Student: The target is the FIMAH domain-containing protein from Acrocarpospora corrugata.

Target sequence: MQTVQTVKFSLWTSTDEISALIDRFKAERKLTPAAAVKLQVRSARVMVSEDKGRERDKKKIVKKLERFVEAVNDPKIVSDAQIKATLLRDANALIVENGGTPEN

Starting nanobody, numbered sequentially: DVQLQASGGGSVQAGGSLRLSCVASQNIFSINVVGWYRQVPGSQRERVALILDDETKYAGSVEGRFTISRDNAKNSIYLQMNNLKPEDSAVYYCRAFLLEDYWGQGTQVTVSS

Co-folded model of the target and the binder:
């Protein structure tokens, strides 16, 4: 059995990075203002999640992250493939950290 | 054009209380993520409290002592700060973000021993 050291990132730090990416893509006009709002709301629900390390907290956080991934995977919201890959990379990292299964 | 006005700061002895207010010039708090941040000179702004819908989250250093709330009828959010400590001394800023990123001008809180 392989022992893996886990590096845990705070939800605030990680969702700050996601929020900054969404704002940058909006400023570059690669996301419409409406699309950016949809992504920011779903990211903010992760950001404001209770996280006391309990398994139920992790399940709720993963569920909220999956809703964010649903929006990223919607071509009406995110049409640029590189933007999609960037946002999925960050969201999937958080999903894995909270015990979920990443999606493409 | 949206303006956020923060107020309610002041000087207080350790163990005291203050209530900060932030008033928006338009109805933006009902549909946005809103919060309070603070900054000590020479440091970056740090997040203190957020509210979205009915959920709130606090920095660990203030949890149990600070309460964020929202009054949509008055276009206002508040931060009730109890059991204040000298390390809570900072300029406090309100923020609302979803459509655009809006910041208030800040209000100084000074807690003396």
């Amino acid at each position: 059995m392989q022992t893996v050291q886990t590096v845990k990132f705070s939800l605030w730090t990680s969702t700050d990075e996601i929020s900054a990416l969404i704002d940058r893509f909006k400023a570059e006009r690669k996301l419409t203002p409406a699309a950016a709002v949809k992504l920011q709301v779903r990211s903010a629900r992760v950001m404001v999640s209770e996280d006391k390390g309990r398994e139920r907290d992790k399940k709720k956080i993963v569920k909220k992250l999956e809703r964010f991934v649903e929006a990223v995977n919607d071509p009406k919201i995110v049409s640029d493939a590189q933007i999609k890959a960037t946002l999925l990379r960050d969201a999937n990292a958080l999903i894995v950290e909270n015990g979920g299964t990443p999606e493409n | 054009d949206v303006q956020l006005q923060a107020s309610g700061g002041g000087s207080v002895q350790a163990g005291g209380s203050l209530r900060l207010s932030c008033v928006a010039s338009q109805n933006i708090f009902s549909i946005n993520v809103v919060g309070w941040y603070r900054q000590v000179p020479g440091s970056q702004r740090e997040r203190v409290a957020l509210i979205l819908d009915d959920e709130t989250k606090y920095a660990g250093s203030v949890e149990g002592r600070f309460t964020i709330s929202r009054d949509n009828a008055k276009n206002s959010i508040y931060l009730q700060m109890n059991n204040l400590k000298p390390e809570d001394s900072a300029v406090y800023y309100c923020r609302a973000f979803l459509l655009e990123d809006y910041w208030g001008q800040g209000t100084q809180v000074t807690v003396s021993s």

Tutor: Every structure and binding outcome here is a computed prediction, with nothing measured.

Student: The first trial is A59F+L98V. How does it compare with the starting design, our reference?

Tutor: The binder's Ala59, in CDR2, rests on target Trp12, and its Leu98, in CDR3, lies against target Gln40 and Val41. The modelled interface deteriorates sharply. No reliable binding pose emerges, so there are no new contacts to read, and neither replacement can be blamed alone.

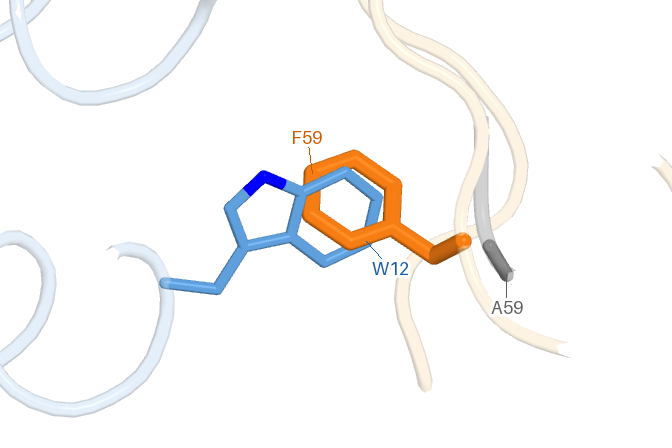
A59F near target Trp12, with the variant laid onto the reference pose, the old side chain gray, the new one orange and the target blue. The close-ups each come from a single predicted structure, whose polar contacts are dashed; the text goes by what most predictions agree on, which may be fewer bonds.

Student: What about Y58L+E100R?

Tutor: The binder's Tyr58, in CDR2, only grazes target Trp12, and its Glu100, in CDR3, has no steady partner. The pair matches the reference in silico. Leu58 still grazes Trp12, Arg100 brushes target Val37, and binder Glu55 gains contact with target Val48. Both replaced positions seem peripheral, and the reference stays.

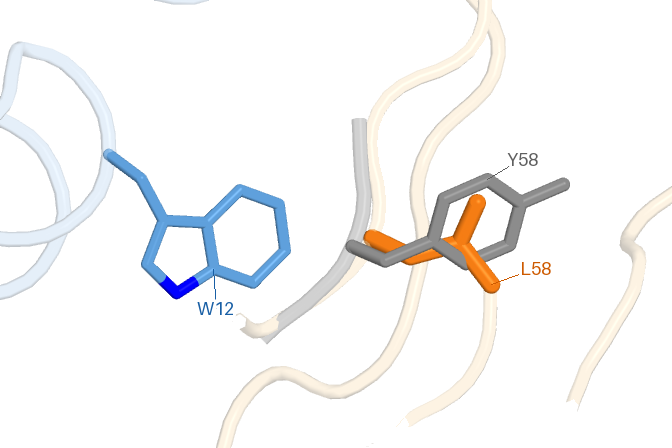
Y58L near target Trp12, with the old binder laid onto the new pose.

Student: And L99I, in CDR3?

Tutor: Binder Leu99 just reaches target Val37. The modelled interface is essentially unchanged. Ile99 skims target Lys26 and Val37, so rearranging a hydrophobic side chain in such light contact probably matters little.

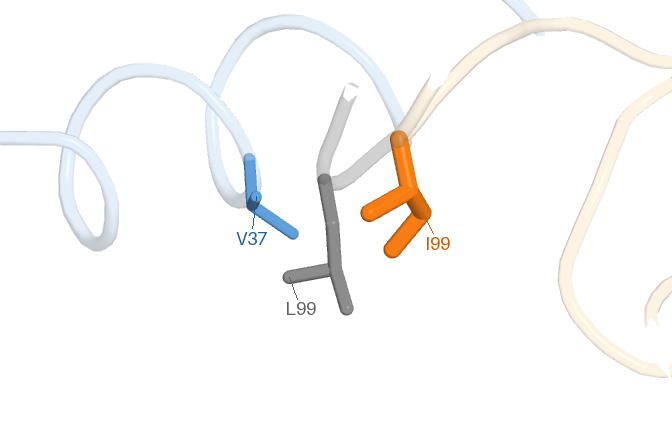
L99I beside target Val37.

Student: What does K57V do?

Tutor: Binder Lys57, in CDR2, lies against target Trp12 and Val48 and hydrogen-bonds to the backbone of target Ser49. The replacement is predicted to weaken binding. Val57 keeps the packing, and binder Arg47 gains contact with target Met47, but the hydrogen bond is gone. Lysine's reach and polar tip may be what is missed.

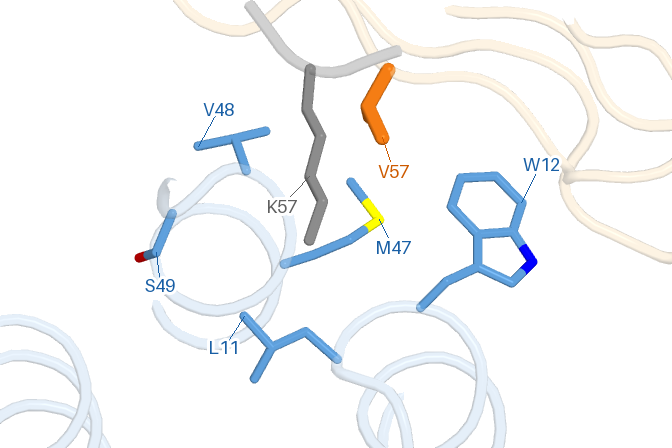
K57V among target Leu11, Trp12, Met47, Val48 and Ser49.

Student: How does D53R fare?

Tutor: Binder Asp53, in CDR2, forms a salt bridge with target Arg45. This variant underperforms in silico. Arg53 finds no steady partner and the pose shifts: the binder's Arg47 and Lys57 come off target Trp12, despite new hydrogen bonds to target Asp16 and the Met47 backbone. Repulsion between Arg53 and target Arg45 is a plausible cause.

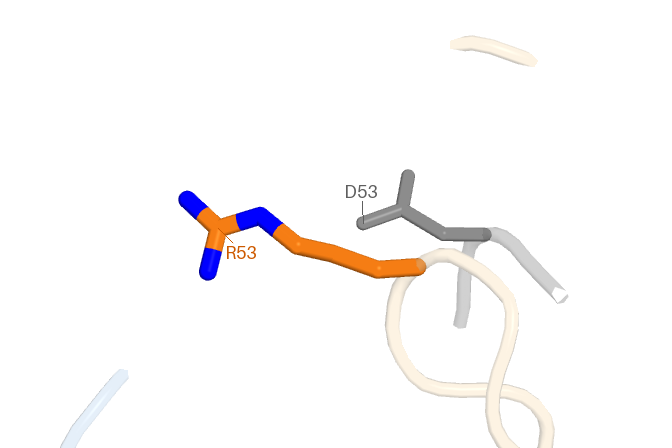
D53R, with the old binder laid onto the new pose and no target residue near enough to draw.

Student: What happens in CDR1 with V33H?

Tutor: Binder Val33 makes faint contact with target Ala44. The modelled interface deteriorates. His33 touches Ala44 just as faintly, and the pose moves, perhaps to accommodate a larger, more polar ring that adds no packing.

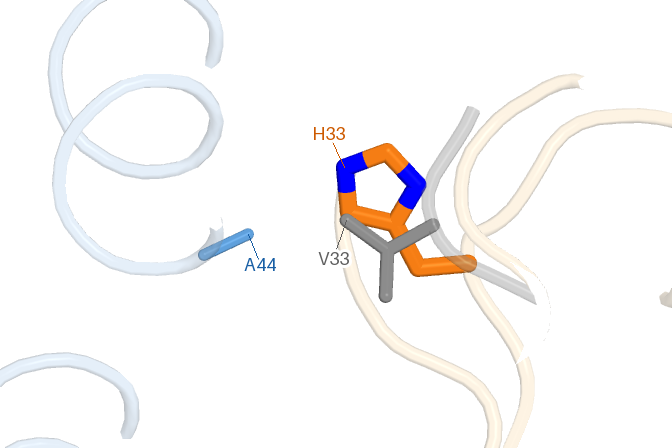
V33H beside target Ala44.

Student: What comes of L50R+D53W?

Tutor: The binder's Leu50, in CDR2, sits on target Met47 and Val48, while its Asp53 pairs with target Arg45. Together the replacements are predicted to weaken binding greatly. The binder cannot be placed with confidence. A charge on a hydrophobic patch could be responsible, as could the bulky tryptophan.

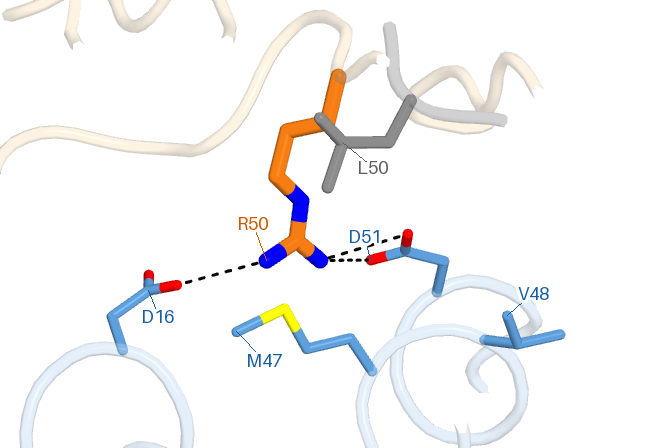
L50R with target Asp16, Met47, Val48 and Asp51.

Student: And L50Y+D53I, at the same positions?

Tutor: The same leucine packing and salt bridge are involved. The variant underperforms by a wide margin in silico. Again there is no dependable pose. Tyrosine may be too large for leucine's place, but its effect cannot be separated from that of the isoleucine.

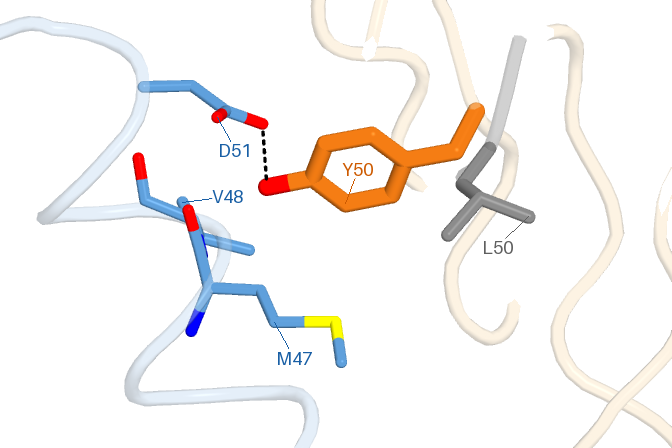
L50Y with target Met47, Val48 and Asp51.

Student: What does E55D do?

Tutor: Binder Glu55, in CDR2, makes a salt bridge with target Lys64. The modelled interface improves, and this variant becomes the reference. Asp55 keeps the bridge and settles against target Val48, while binder Lys57 gains packing with target Ser49. A side chain one carbon shorter may let the loop sit closer with the same charge.

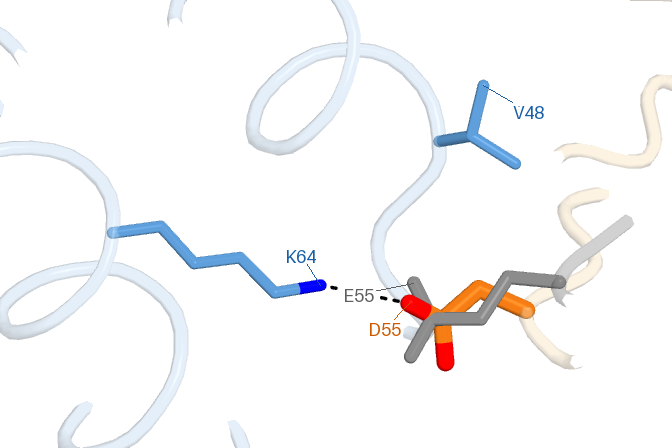
E55D with target Val48 and Lys64.

Student: How does T56Q+A59W compare with that?

Tutor: Binder Thr56, in CDR2, skims target Val48, Ser49 and Glu50, and binder Ala59 now only brushes target Trp12. The modelled interface deteriorates severely. Gln56 grazes just Val48. Trp59 presses on target Trp12 and Met47, but the binder's Leu50 and Lys57 lose Trp12, and Lys57 loses its Ser49 packing. The large ring may displace its neighbours, though Gln56 could contribute.

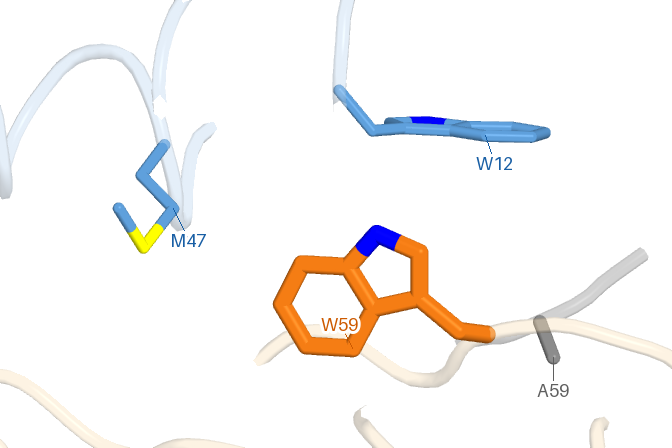
A59W with target Trp12 and Met47.

Student: What about D53G?

Tutor: Binder Asp53 still pairs with target Arg45. Predicted binding stays about level, so the reference stands. Gly53 has no steady contact and the pose shifts. Binder Leu50 leaves target Trp12 and Val48, and binder Asp55 loses target Lys64. In exchange, binder Val33 meets target Ala44, and binder Arg47 hydrogen-bonds to target Thr15 and the Trp12 backbone. The Arg45 bridge thus looks replaceable, suggesting that D53R suffers from more than its loss.

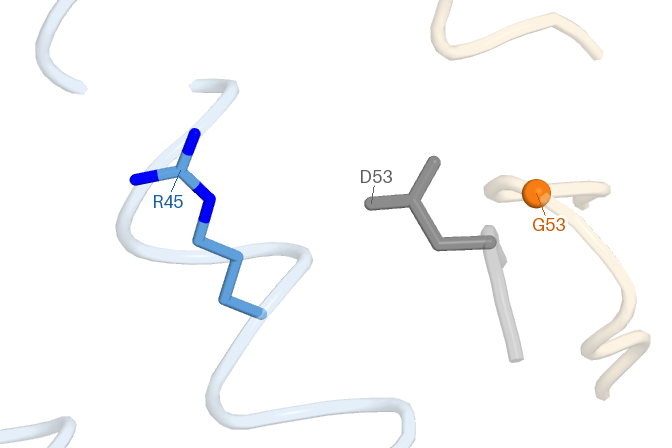
D53G beside target Arg45.

Student: What happens with Y58L+L99D?

Tutor: Binder Tyr58 grazes target Trp12, and binder Leu99 now rests on target Val37. The pair outperforms the reference in silico, and both replacements are carried forward. Leu58 still grazes Trp12, and Asp99 lightly touches target Pro33, Ala34 and Val37. In a shifted pose, binder Val33 gains target Val41 and Ala44, and binder Arg47 hydrogen-bonds to the Trp12 backbone. Binder Leu50 gives up target Trp12 and Val48, and the bridge to target Lys64 opens. The new seating may explain the gain, but neither replacement is tested alone.

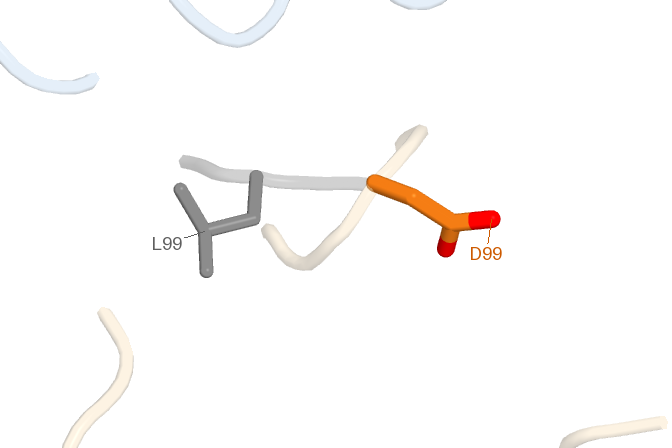
L99D, with the old binder laid onto the new pose and no target residue close enough to show.

Student: How does L52Y fare?

Tutor: Binder Leu52, in CDR2, lies across Ala44, Arg45 and Val48 on a target helix. The variant ties with the reference in silico and is not kept. Tyr52 holds those contacts and also reaches target Val41, so the ring apparently fits without offering a net benefit.

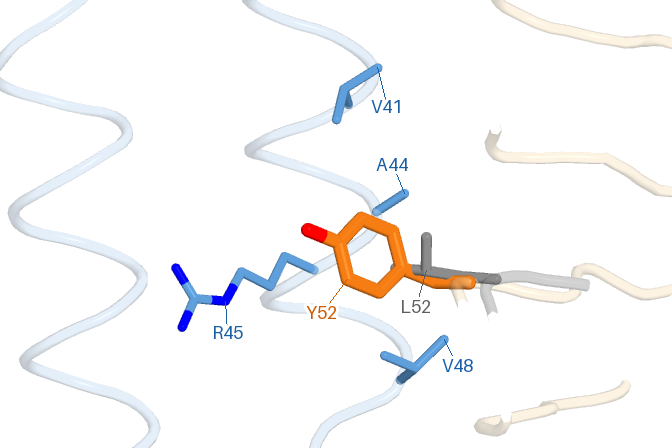
L52Y with target Val41, Ala44, Arg45 and Val48.

Student: And L52N?

Tutor: Binder Leu52 starts from the same helical patch. This replacement is predicted to weaken binding. Asn52 retains only target Val48, although binder Arg47 gains target Met47 and binder Lys57 hydrogen-bonds to the backbone of target Ser49. A polar amide is probably a poor cover for this largely nonpolar surface.

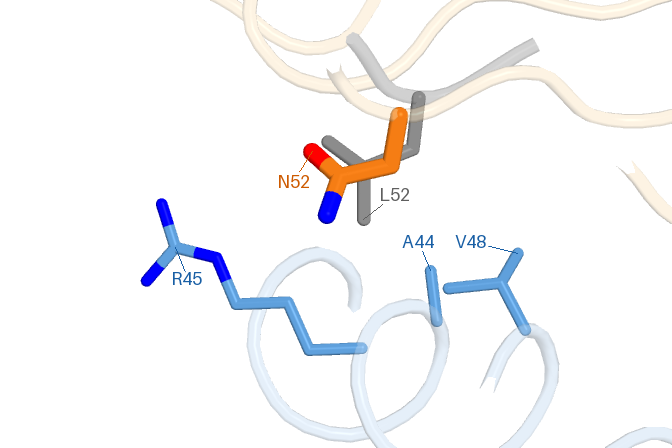
L52N with target Ala44, Arg45 and Val48.

Student: What does A59V do?

Tutor: In this reference, binder Ala59 sits against target Trp12. The modelled interface deteriorates markedly. Val59 sits against Trp12 too, so the contacts do not explain the result. Since this replacement comes alone, it suggests little tolerance for bulk here, which also fits the trials containing A59F and A59W.

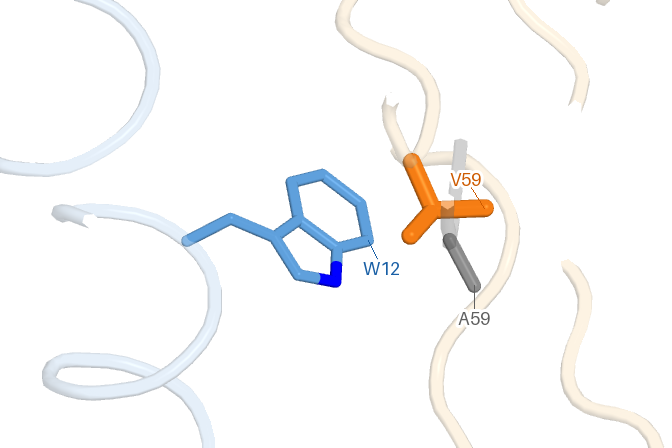
A59V beside target Trp12.

Student: What about L52V?

Tutor: Binder Leu52 covers target Ala44, Arg45 and Val48. The replacement is predicted to strengthen binding and joins the reference. Val52 keeps those partners, while binder Lys57 loses Val48, so the contacts offer no clear reason. Given the tyrosine and asparagine results, a compact hydrophobic side chain may simply fit the helix most comfortably.

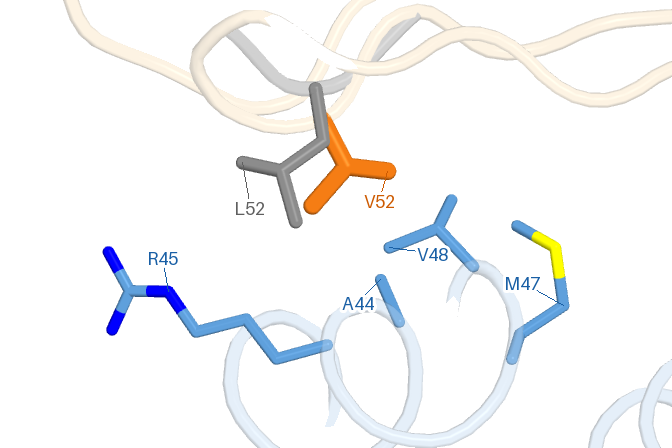
L52V with target Ala44, Arg45, Met47 and Val48.

Student: How does V33W compare?

Tutor: Binder Val33 now nestles against target Val41 and Ala44. The variant underperforms in silico. Trp33 keeps Val41 but trades Ala44 for target Arg45. As with histidine, a ring seems to suit this spot less well than a small aliphatic group.

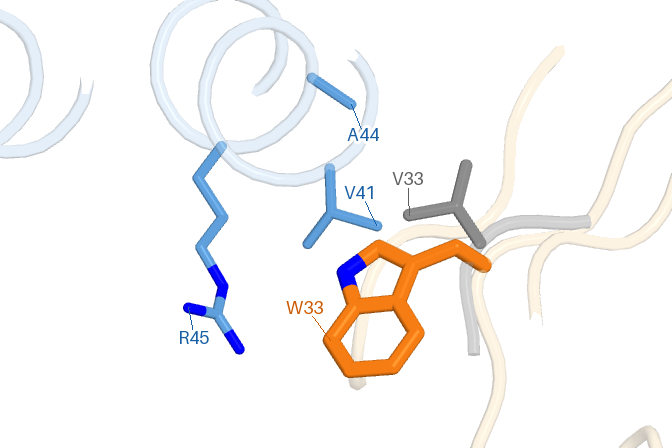
V33W with target Val41, Ala44 and Arg45.

Student: What comes of K57W?

Tutor: Binder Lys57 lies along target Trp12 and Met47. The replacement is predicted to weaken binding drastically. Trp57 contacts target Met47 and Asp51, and binder Asp55 gains target Lys52. However, Trp12 loses its packing with binder positions 47, 57 and 59, along with its hydrogen bond from Arg47. The bulky ring probably disrupts that whole cluster.

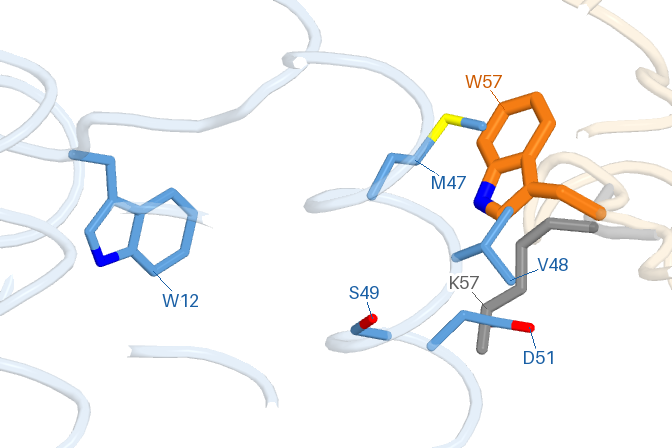
K57W among target Trp12, Met47, Val48, Ser49 and Asp51.

Student: And A59Y+R95T?

Tutor: Binder Ala59 rests on target Trp12, and binder Arg95, in CDR3, forms a salt bridge with target Asp23. The modelled interface deteriorates steeply. No trustworthy pose is found. Crowding at Trp12 and loss of the bridge are both plausible causes, and this trial cannot separate them.

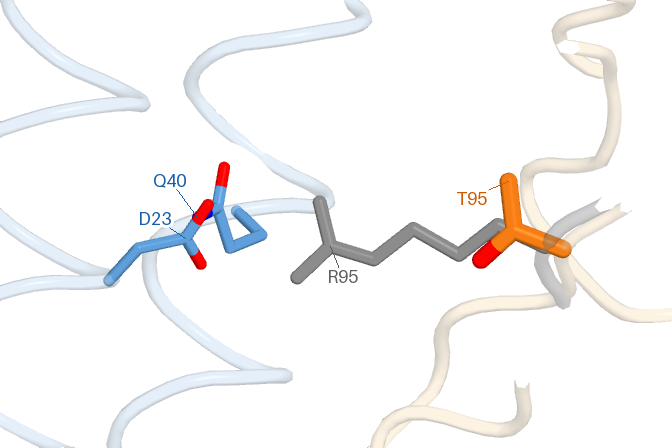
R95T near target Asp23 and Gln40, with the variant laid onto the reference pose.

Student: Which design is best overall?

Tutor: The one carrying L52V+E55D+Y58L+L99D. It far outperforms the starting design in silico, and its interface is predicted with confidence.

Its sequence: DVQLQASGGGSVQAGGSLRLSCVASQNIFSINVVGWYRQVPGSQRERVALIVDDDTKLAGSVEGRFTISRDNAKNSIYLQMNNLKPEDSAVYYCRAFLDEDYWGQGTQVTVSS

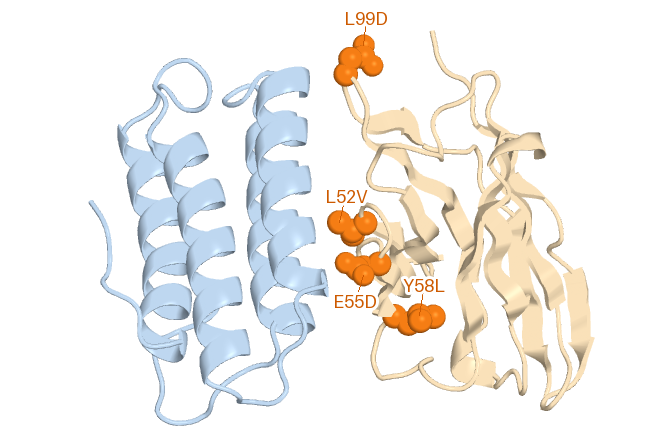
The whole final complex, with the target pale blue, the binder pale orange and the side chains that differ from the start as orange spheres.

Student: So what does this target want from a binder?

Tutor: The predictions favor a close fit around target Trp12, supplied by the binder's Ala59, Lys57 and framework Arg47. Position 59 does best tiny, and position 57 long and slender. Arg47, never replaced, also hydrogen-bonds to target Thr15 and forms a salt bridge with target Asp16.

Along the target helix from Val37 to Val48, they favor hydrophobic cover: compact valines at binder positions 33 and 52, binder Leu50 on target Met47, and the untested binder Phe97 on target Val37 and Gln40. At binder position 55, beside target Val48, aspartate is preferred to glutamate.

Salt bridges complete the modelled interface, joining the binder's Asp53, Arg95 and Asp101 to the target's Arg45, Asp23 and Lys26 respectively, although Asp101 also lies near the like-charged Asp23. The first bridge appears dispensable, and the others are not tested alone. The binder's Leu58 and Asp99 are supported only as a pair.

The predictions argue against rings at binder position 33, asparagine at 52, arginine at 53, valine or tryptophan at 57, and anything larger than alanine at 59. Bulk or charge at 50 is suspect too, though that evidence comes only from paired replacements.